A three-helix minibinder against a Paracoccaceae cysteine rich repeat protein

The starting design was a 71-residue minibinder with three helices and a long acidic loop, set against a cysteine rich repeat protein from Paracoccaceae, possibly one domain of it. Every structure and binding outcome here was computed, not measured.

Target sequence: MRRIFGLQGLALAAMLVAQATYARADMMTACSSEVARYCANVSEGRGRVSACLASYMGQLGAACRPEVQAVGKSRLTPSYVRKVFNPAFRLALPQVCTGPAAQYCPGMTPGEGRVFACLYAYSDRVGKTCSDAAQVALKQVQ

Starting design: GPSPEQIRAAKAALRKIMRQLDIVPPPDDDDEDDPPEVKLIRKMMRVLANGDDEEEFRRLLEEYMRDFPPQ

Backbone model:
Amino acid sequence: MRRIFGLQGLALAAMLVAQATYARADMMTACSSEVARYCANVSEGRGRVSACLASYMGQLGAACRPEVQAVGKSRLTPSYVRKVFNPAFRLALPQVCTGPAAQYCPGMTPGEGRVFACLYAYSDRVGKTCSDAAQVALKQVQ
Amino acid sequence: GPSPEQIRAAKAALRKIMRQLDIVPPPDDDDEDDPPEVKLIRKMMRVLANGDDEEEFRRLLEEYMRDFPPQ
Repeated sequence: MRRIFGLQGLALAAMLVAQATYARADMMTACSSEVARYCANVSEGRGRVSACLASYMGQLGAACRPEVQAVGKSRLTPSYVRKVFNPAFRLALPQVCTGPAAQYCPGMTPGEGRVFACLYAYSDRVGKTCSDAAQVALKQVQ
Repeated sequence: GPSPEQIRAAKAALRKIMRQLDIVPPPDDDDEDDPPEVKLIRKMMRVLANGDDEEEFRRLLEEYMRDFPPQ
């Protein structure tokens, strides 16, 4: 009885994990130096730190990069956010985001997909107008 | 309904996933394009992040087990 219920609990847990992620290590541990270097001012939660790391995808070390890529492949990452984990796409920057991008994402070229990863990372600071416009733009990209 | 062991296992699995993905708490909104199973998992994660209301979590887990049974 207890062993059967335990097996059902383990099967349920394994199924949830399989649906959610391919991550093999704790991203925050594997990316601790990159977080400190590139994302120190980003609030934790809602995928903000991982989006910030994605905006620096080409500069991530070998232990960190696969963990950030795994976030982009997870079914639990909202589909509109998943696009920001593939920095090669281009998307016109909403006009209302020009100021916030200059403030929070200096050195990133408007129109590059990485800007949207950075705006999501600072979504608690860029203002609702920019955040909503960026989300709408991301949802329209194939 | 789900057993105490199933509830504990589900909570442990969801908390681990939330840490691994840096989604404690998870995003506030759902994407209309997300599968129903994913939306239900995200609802359970929100309950855990927002005080772990036992009755609400049990109800959602029961719905999950009914609609998406293990293979």

All three binder helices rested on the target's hydrophobic N-terminal helix, around Leu12 and Leu16, and the first two also reached target Leu76. The binder's long loop ran past target Arg46 and on toward target Pro78 and Tyr80. Each round made substitutions in the current lead, initially this design.

Round 1. Asp22Gln changed a binder loop residue that touched target Met27 and Val49 and hydrogen-bonded to the target backbone at Gly45, Gly47, Val49 and Ser50. Per the model, it probably did not alter affinity, and the lead stood. Gln22 gave up those bonds and lay against target Met27 and Met28, while new packing by binder Ile23 and Pro26 may have compensated.

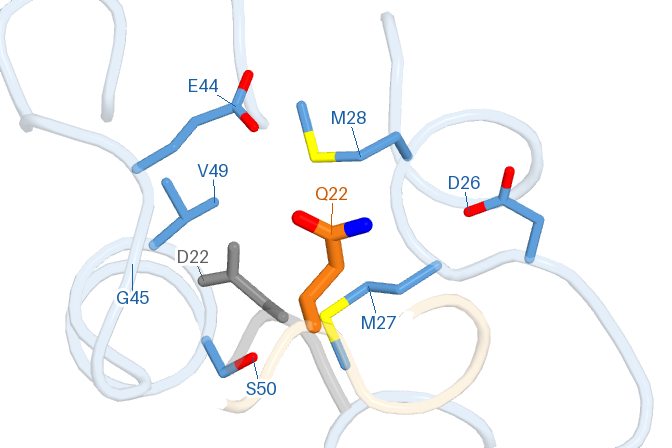
Asp22Gln near target Met27, Met28 and Val49, with the old side chain gray, the new one orange and target residues blue. Here and below, any dashes link polar atoms that lie close in one sampled model; the description keeps to bonds found in a majority of the models.

Round 2. Asp31Tyr+Tyr64Thr replaced a hydrogen-bonding partner of target Ser79 and Tyr80, and a ring lying on target Leu12, Met15 and Leu16. The pair was predicted to be neutral for binding and was not kept. Tyr31 met target Tyr80 and Lys139, while Thr64 reached only target Leu12. A gain may have offset a loss, or neither mattered much.

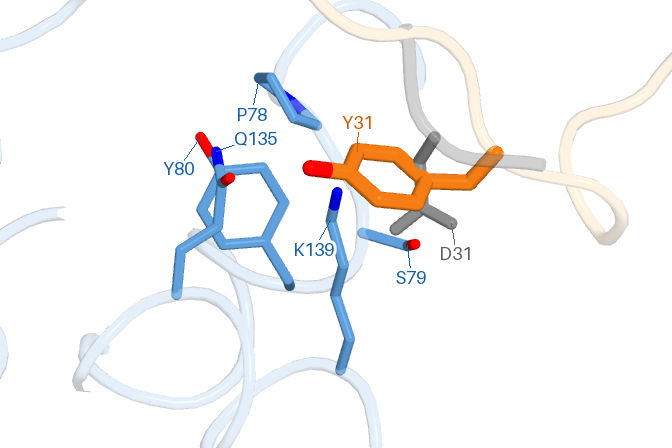
Asp31Tyr beside target Ser79, Tyr80 and Lys139.

Round 3. Val24Asn+Pro35Glu altered two binder loop residues, the first grazing target Gly45 and Arg46, the second target Arg75. The variant was the better predicted binder and became the current lead. Asn24 stayed peripheral, but Glu35 formed a salt bridge with target Arg75. That charge pairing was the likelier cause, though neither substitution was tested alone.

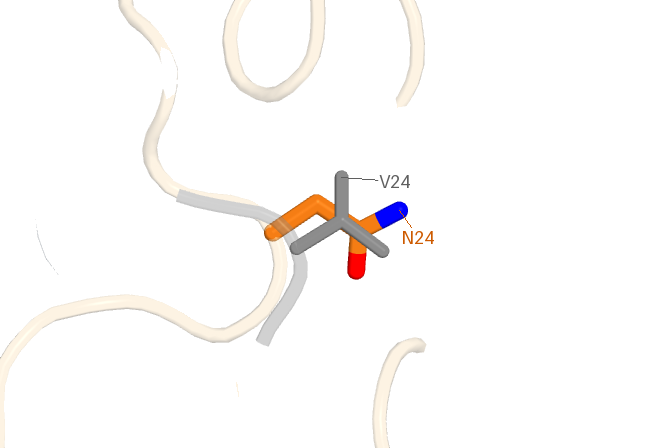
Val24Asn, with no target residue close enough to be drawn.

Round 4. Ala13Glu put an acid in the binder's first helix, where alanine faced the target's own Ala13. Modelled affinity was about the same, so the lead stayed. Glu13 lay against target Ala14 and Val17, and contacts elsewhere were both gained and lost, perhaps evening out.

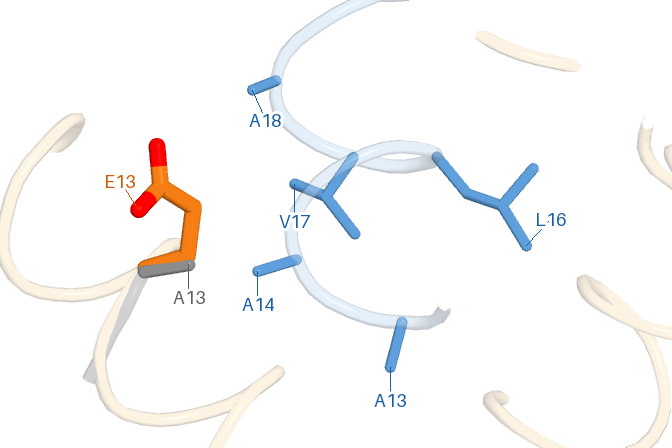
Ala13Glu among target Ala13, Ala14 and Val17.

Round 5. Asp22Gln+Pro27Ile again replaced the backbone-binding aspartate, along with a loop proline resting on target Arg46 and Pro78. This was a predicted upgrade to binding, and both were carried forward. Gln22 touched target Met27 and Met28 and kept the backbone bond to target Gly47, while Ile27 added target Thr77 and Val81. Since Asp22Gln alone had been neutral on an earlier lead, isoleucine's wider hydrophobic reach plausibly helped, alone or with Gln22.

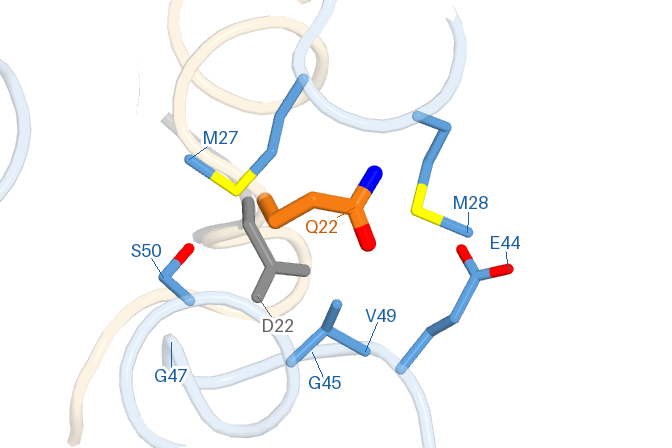
Asp22Gln near target Met27, Met28 and Gly47.

Round 6. Leu21Arg+Glu32Lys changed a first-helix leucine nestled against target Ala70 and Val71, and a loop residue with no lasting target contact. Of the two designs, the current lead was by far the better predicted binder. Arg21 hydrogen-bonded to target Thr21 and Ser74 but left target Ala70, and Lys32 found no partner. A charge in a hydrophobic spot may have been costly, though the loop's charge changed too.

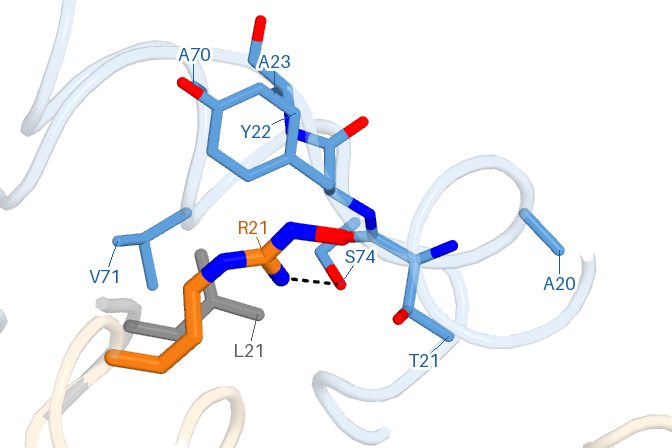
Leu21Arg among target Thr21, Ala70, Val71 and Ser74.

Round 7. Pro26Ala+Glu35Pro replaced a loop proline brushing target Arg46 and the glutamate paired with target Arg75. Per the model, affinity probably fell sharply, and the pair was dropped. Ala26 made no steady contact, the salt bridge vanished, and binder Gln22 and Pro25 lost backbone bonds to the target. This fitted a useful role for Glu35, though losing Pro26 could also have loosened the loop.

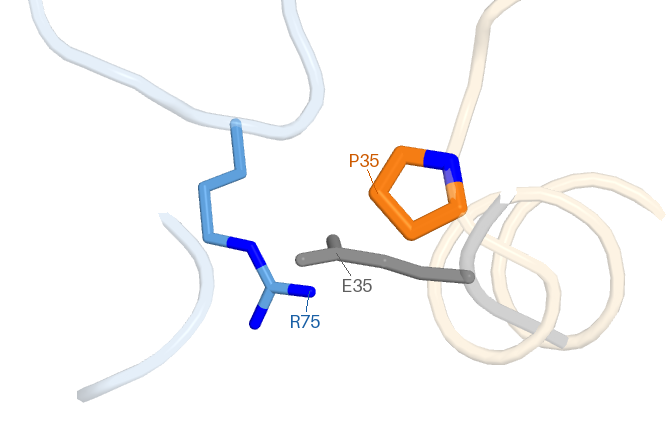
Glu35Pro beside target Arg75.

Round 8. Arg42Leu changed a second-helix residue that hydrogen-bonded to the backbone of target Leu76. It counted as an upgrade to predicted binding and became the current lead. Leu42 packed against target Leu76, as did binder Ile23, and binder Gln22 gained a hydrogen bond to target Glu44. Nonpolar cover for that target leucine seemed worth more than the lost bond.

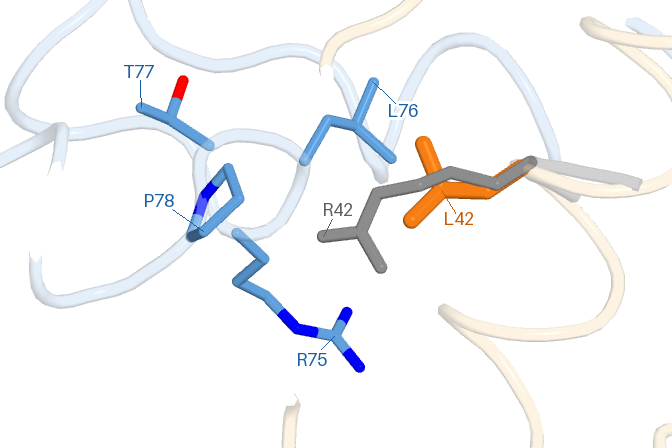
Arg42Leu beside target Arg75, Leu76 and Pro78.

Round 9. Ala9Ser+Ile17Leu altered two first-helix residues, one skimming target Gly9 and Ala13, the other resting on target Ala20. The current lead was predicted to bind much better and was retained. Ser9 remained marginal, while Leu17 additionally reached target Thr21 and Leu76. Binder Gln20 lost target Ala25 and Met27, and binder Leu21 left target Ala70, suggesting that the helix end was displaced.

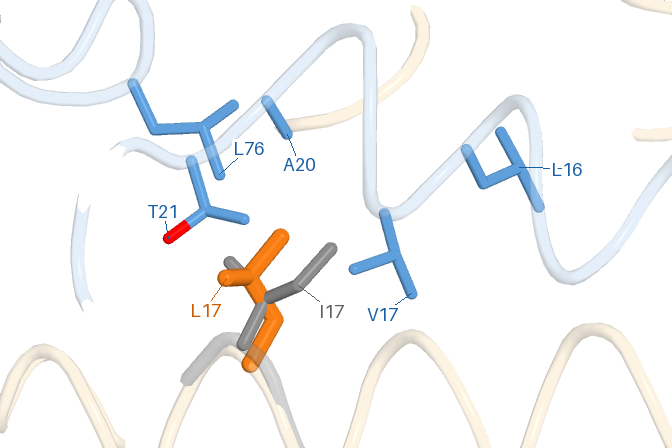
Ile17Leu near target Ala20, Thr21 and Leu76.

Round 10. Ala13Leu enlarged a binder side chain that touched target Ala13 and Leu16. The model indicated much lower affinity, so alanine stayed. Leu13 kept the same partners, while binder Leu21, Gln22 and Ile27 each lost a contact. Glutamate had been tolerated here, so size alone was no explanation; leucine's branched shape may have fitted poorly.

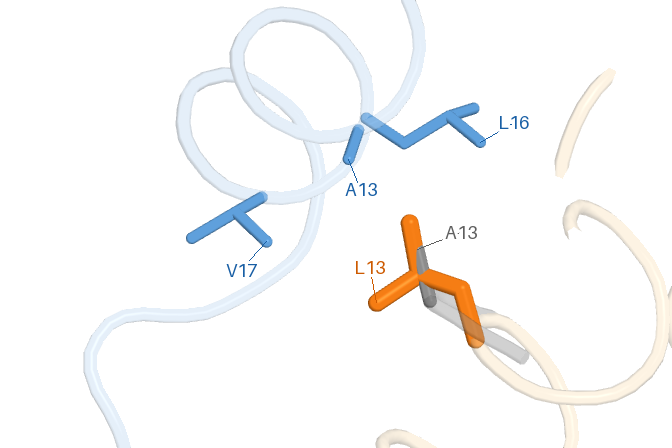
Ala13Leu against target Ala13, Leu16 and Val17.

Round 11. Leu42Lys put a positive charge where the binder's leucine covered target Leu76. It was a large downgrade to computed binding and was set aside. Lys42 still touched target Leu76 and even hydrogen-bonded to its backbone. As with arginine, a charge beside this hydrophobic residue, and near target Arg75, was probably unfavorable.

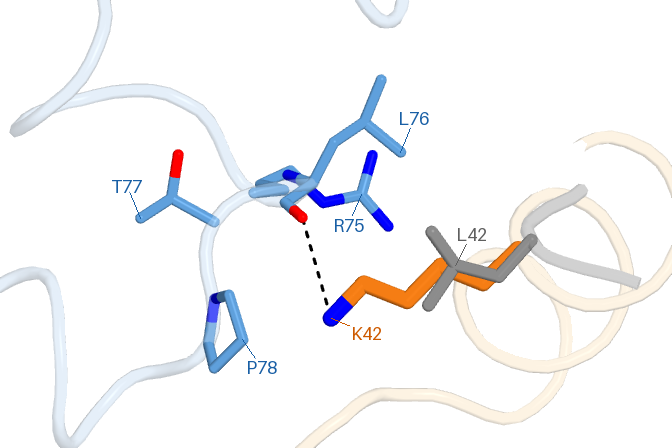
Leu42Lys near target Arg75 and Leu76.

Round 12. Leu42Arg+Met45Ile replaced two second-helix residues that both sat on target Leu76. The better predicted binder was the current lead, which stayed. Arg42 regained its backbone bond and touched target Pro78, while Ile45 only grazed target Leu76. Thinner nonpolar cover was the likely cost, consistent with round 8, though the share due to Ile45 was unresolved.

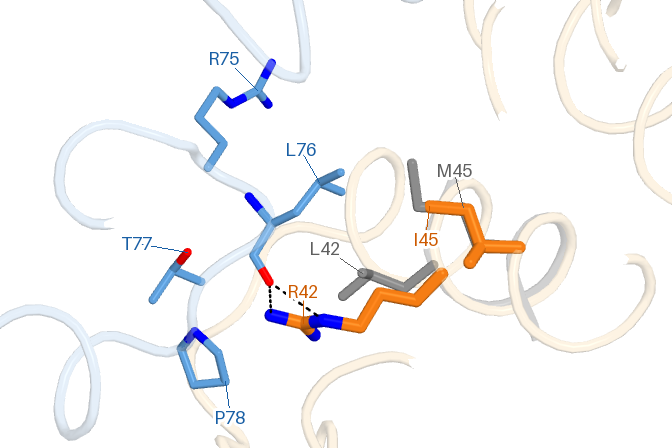
Leu42Arg+Met45Ile around target Leu76 and Pro78.

Round 13. Leu14Phe+Asn24Tyr introduced rings at a first-helix contact with target Leu16 and a loop position skirting target Gly45 and Arg46. Modelled affinity dropped steeply, and neither was kept. Phe14 still met target Leu16 and Tyr24 lay on target Gly45, but binder Gln20, Gln22 and Pro25 lost contacts. Either ring may have crowded the interface.

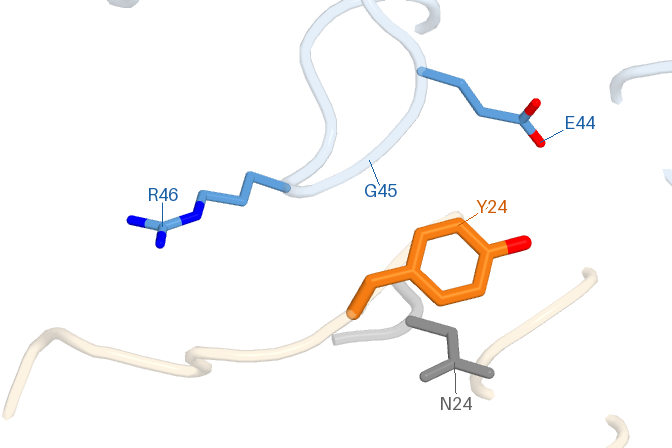
Asn24Tyr beside target Glu44, Gly45 and Arg46.

Round 14. Ile17Leu+Met45Ile changed the binder residues resting on target Ala20 and Leu76, respectively. The pair was a major predicted downgrade and was discarded. Leu17 traded target Ala20 for Leu76, Ile45 hardly reached that leucine, and binder Gln20 lost its backbone bond to target Met27. Either change could have disturbed the packing.

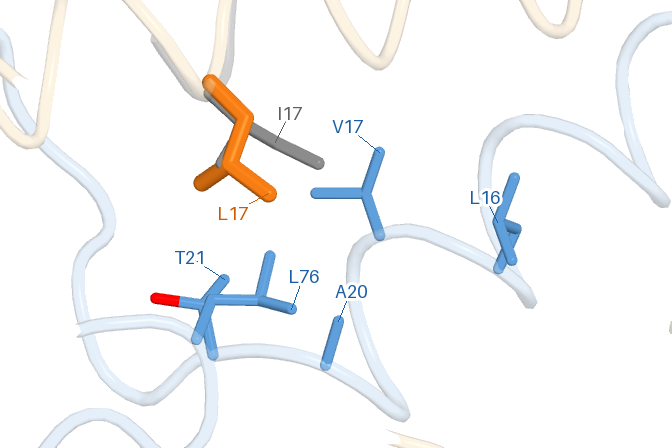
Ile17Leu near target Ala20 and Leu76.

Round 15. Ile17Leu alone swapped the binder's contact with target Ala20 for its isomer. The current lead remained the better predicted binder by a wide margin. Leu17 touched target Ala20 and Leu76, while binder Gln20 and Leu21 lost the same contacts as in round 9. This substitution could thus account for rounds 9 and 14 by itself, probably because isoleucine's branching seated the helix better.

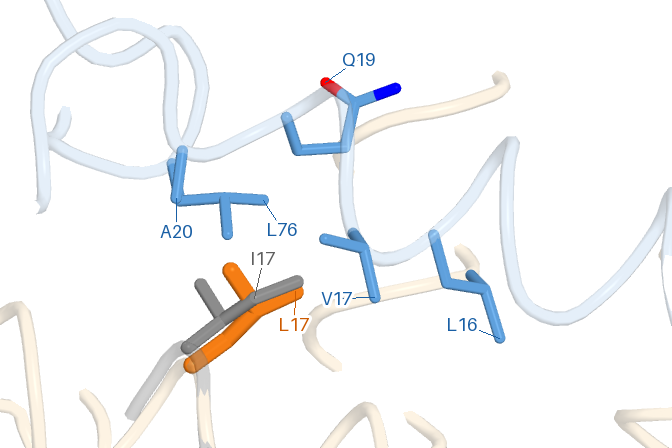
Ile17Leu among target Leu16, Ala20 and Leu76.

Round 16. Asp29Val+Leu61Phe replaced a loop acid that touched target Pro78 and Tyr80 and paired with target Lys139, and a third-helix leucine on target Leu12. Per the model, the pair probably cut affinity greatly, so the lead held. The binder shifted on the target, with Val29 out of steady contact and Phe61 still on target Leu12. The lost salt bridge or the bulkier ring could have been responsible.

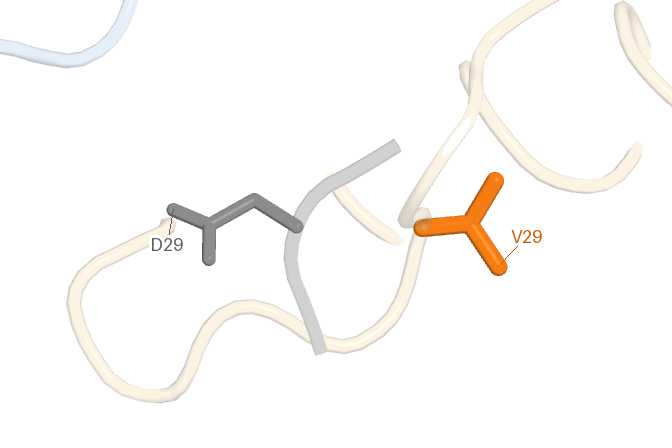
Asp29Val, with the old binder laid onto the new pose and no target residue close enough to be drawn.

Round 17. Ile23Trp+Met65Gln changed a loop contact with target Leu76 and a third-helix contact with target Leu12. This was a severe downgrade to expected binding and was not adopted. Trp23 spread onto target Thr77 and Pro78, Gln65 let go of target Leu12, and binder Arg19 and Gln20 lost contacts. Crowding, lost hydrophobic packing or both may have contributed.

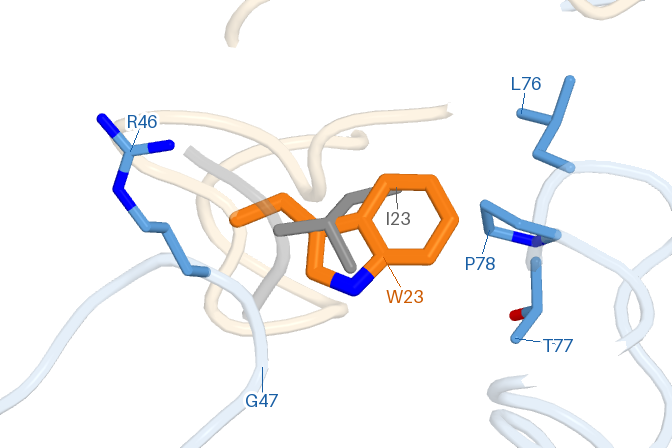
Ile23Trp beside target Leu76, Thr77 and Pro78.

Round 18. Glu37Leu replaced a second-helix acid that formed a salt bridge with target Arg75. The current lead was predicted to bind far better and was kept. Leu37 lay against target Gln19 instead, which apparently could not make up for the lost charge pair.

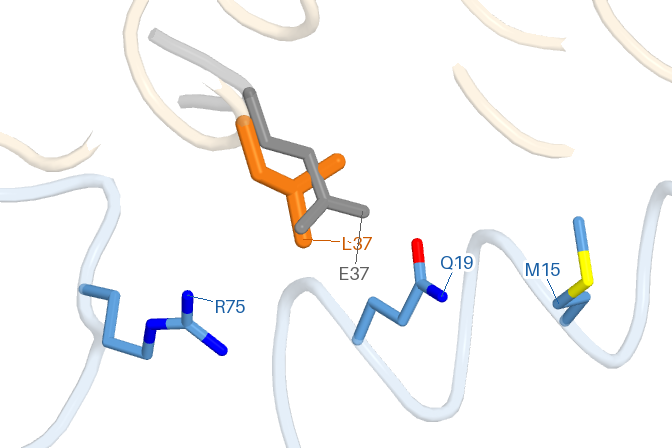
Glu37Leu near target Met15, Gln19 and Arg75.

The best design overall came from round 8 and carried Asp22Gln+Val24Asn+Pro27Ile+Pro35Glu+Arg42Leu. It was predicted to bind far better than the starting design, with a confidently modelled interface.

Final design: GPSPEQIRAAKAALRKIMRQLQINPPIDDDDEDDEPEVKLILKMMRVLANGDDEEEFRRLLEEYMRDFPPQ

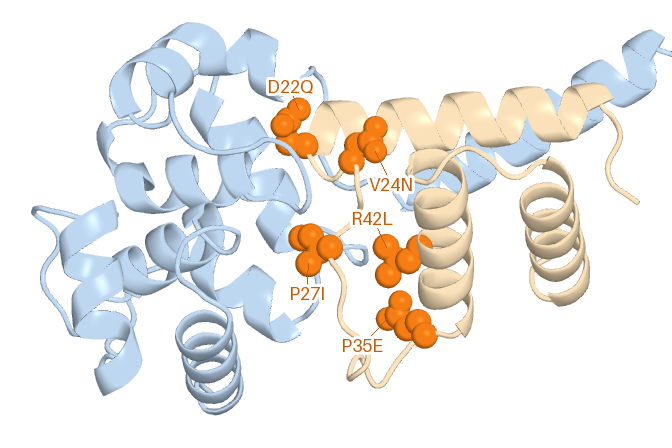
The whole final complex, with the target pale blue, the binder pale orange and side chains that differ from the start as orange spheres.

The predictions favored nonpolar cover for target Leu76, supplied by binder Ile23, Val38, Ile41, Leu42 and Met45, and acids facing target Arg75, supplied by binder Glu35 and Glu37. Single substitutions gave the firmest support to binder Ile17, Glu37 and Leu42. Evidence from paired changes also favored binder Ile27 near target Pro78 and Val81, Leu21 against target Ala70 and Val71, and Asp29 opposite target Lys139. Binder Leu14, Leu61, Tyr64 and Met65 covered the target's N-terminal helix but were never tested singly.

The predictions disfavored leucine at binder positions 13, 17 and 37, and a positive charge at 42. Larger rings at binder positions 14, 23, 24 and 61 were suspect, though only tried in pairs. Added contacts often accompanied weaker predicted binding, so the designs to favor were those that preserved the fit of binder residues 19 to 27 against the target.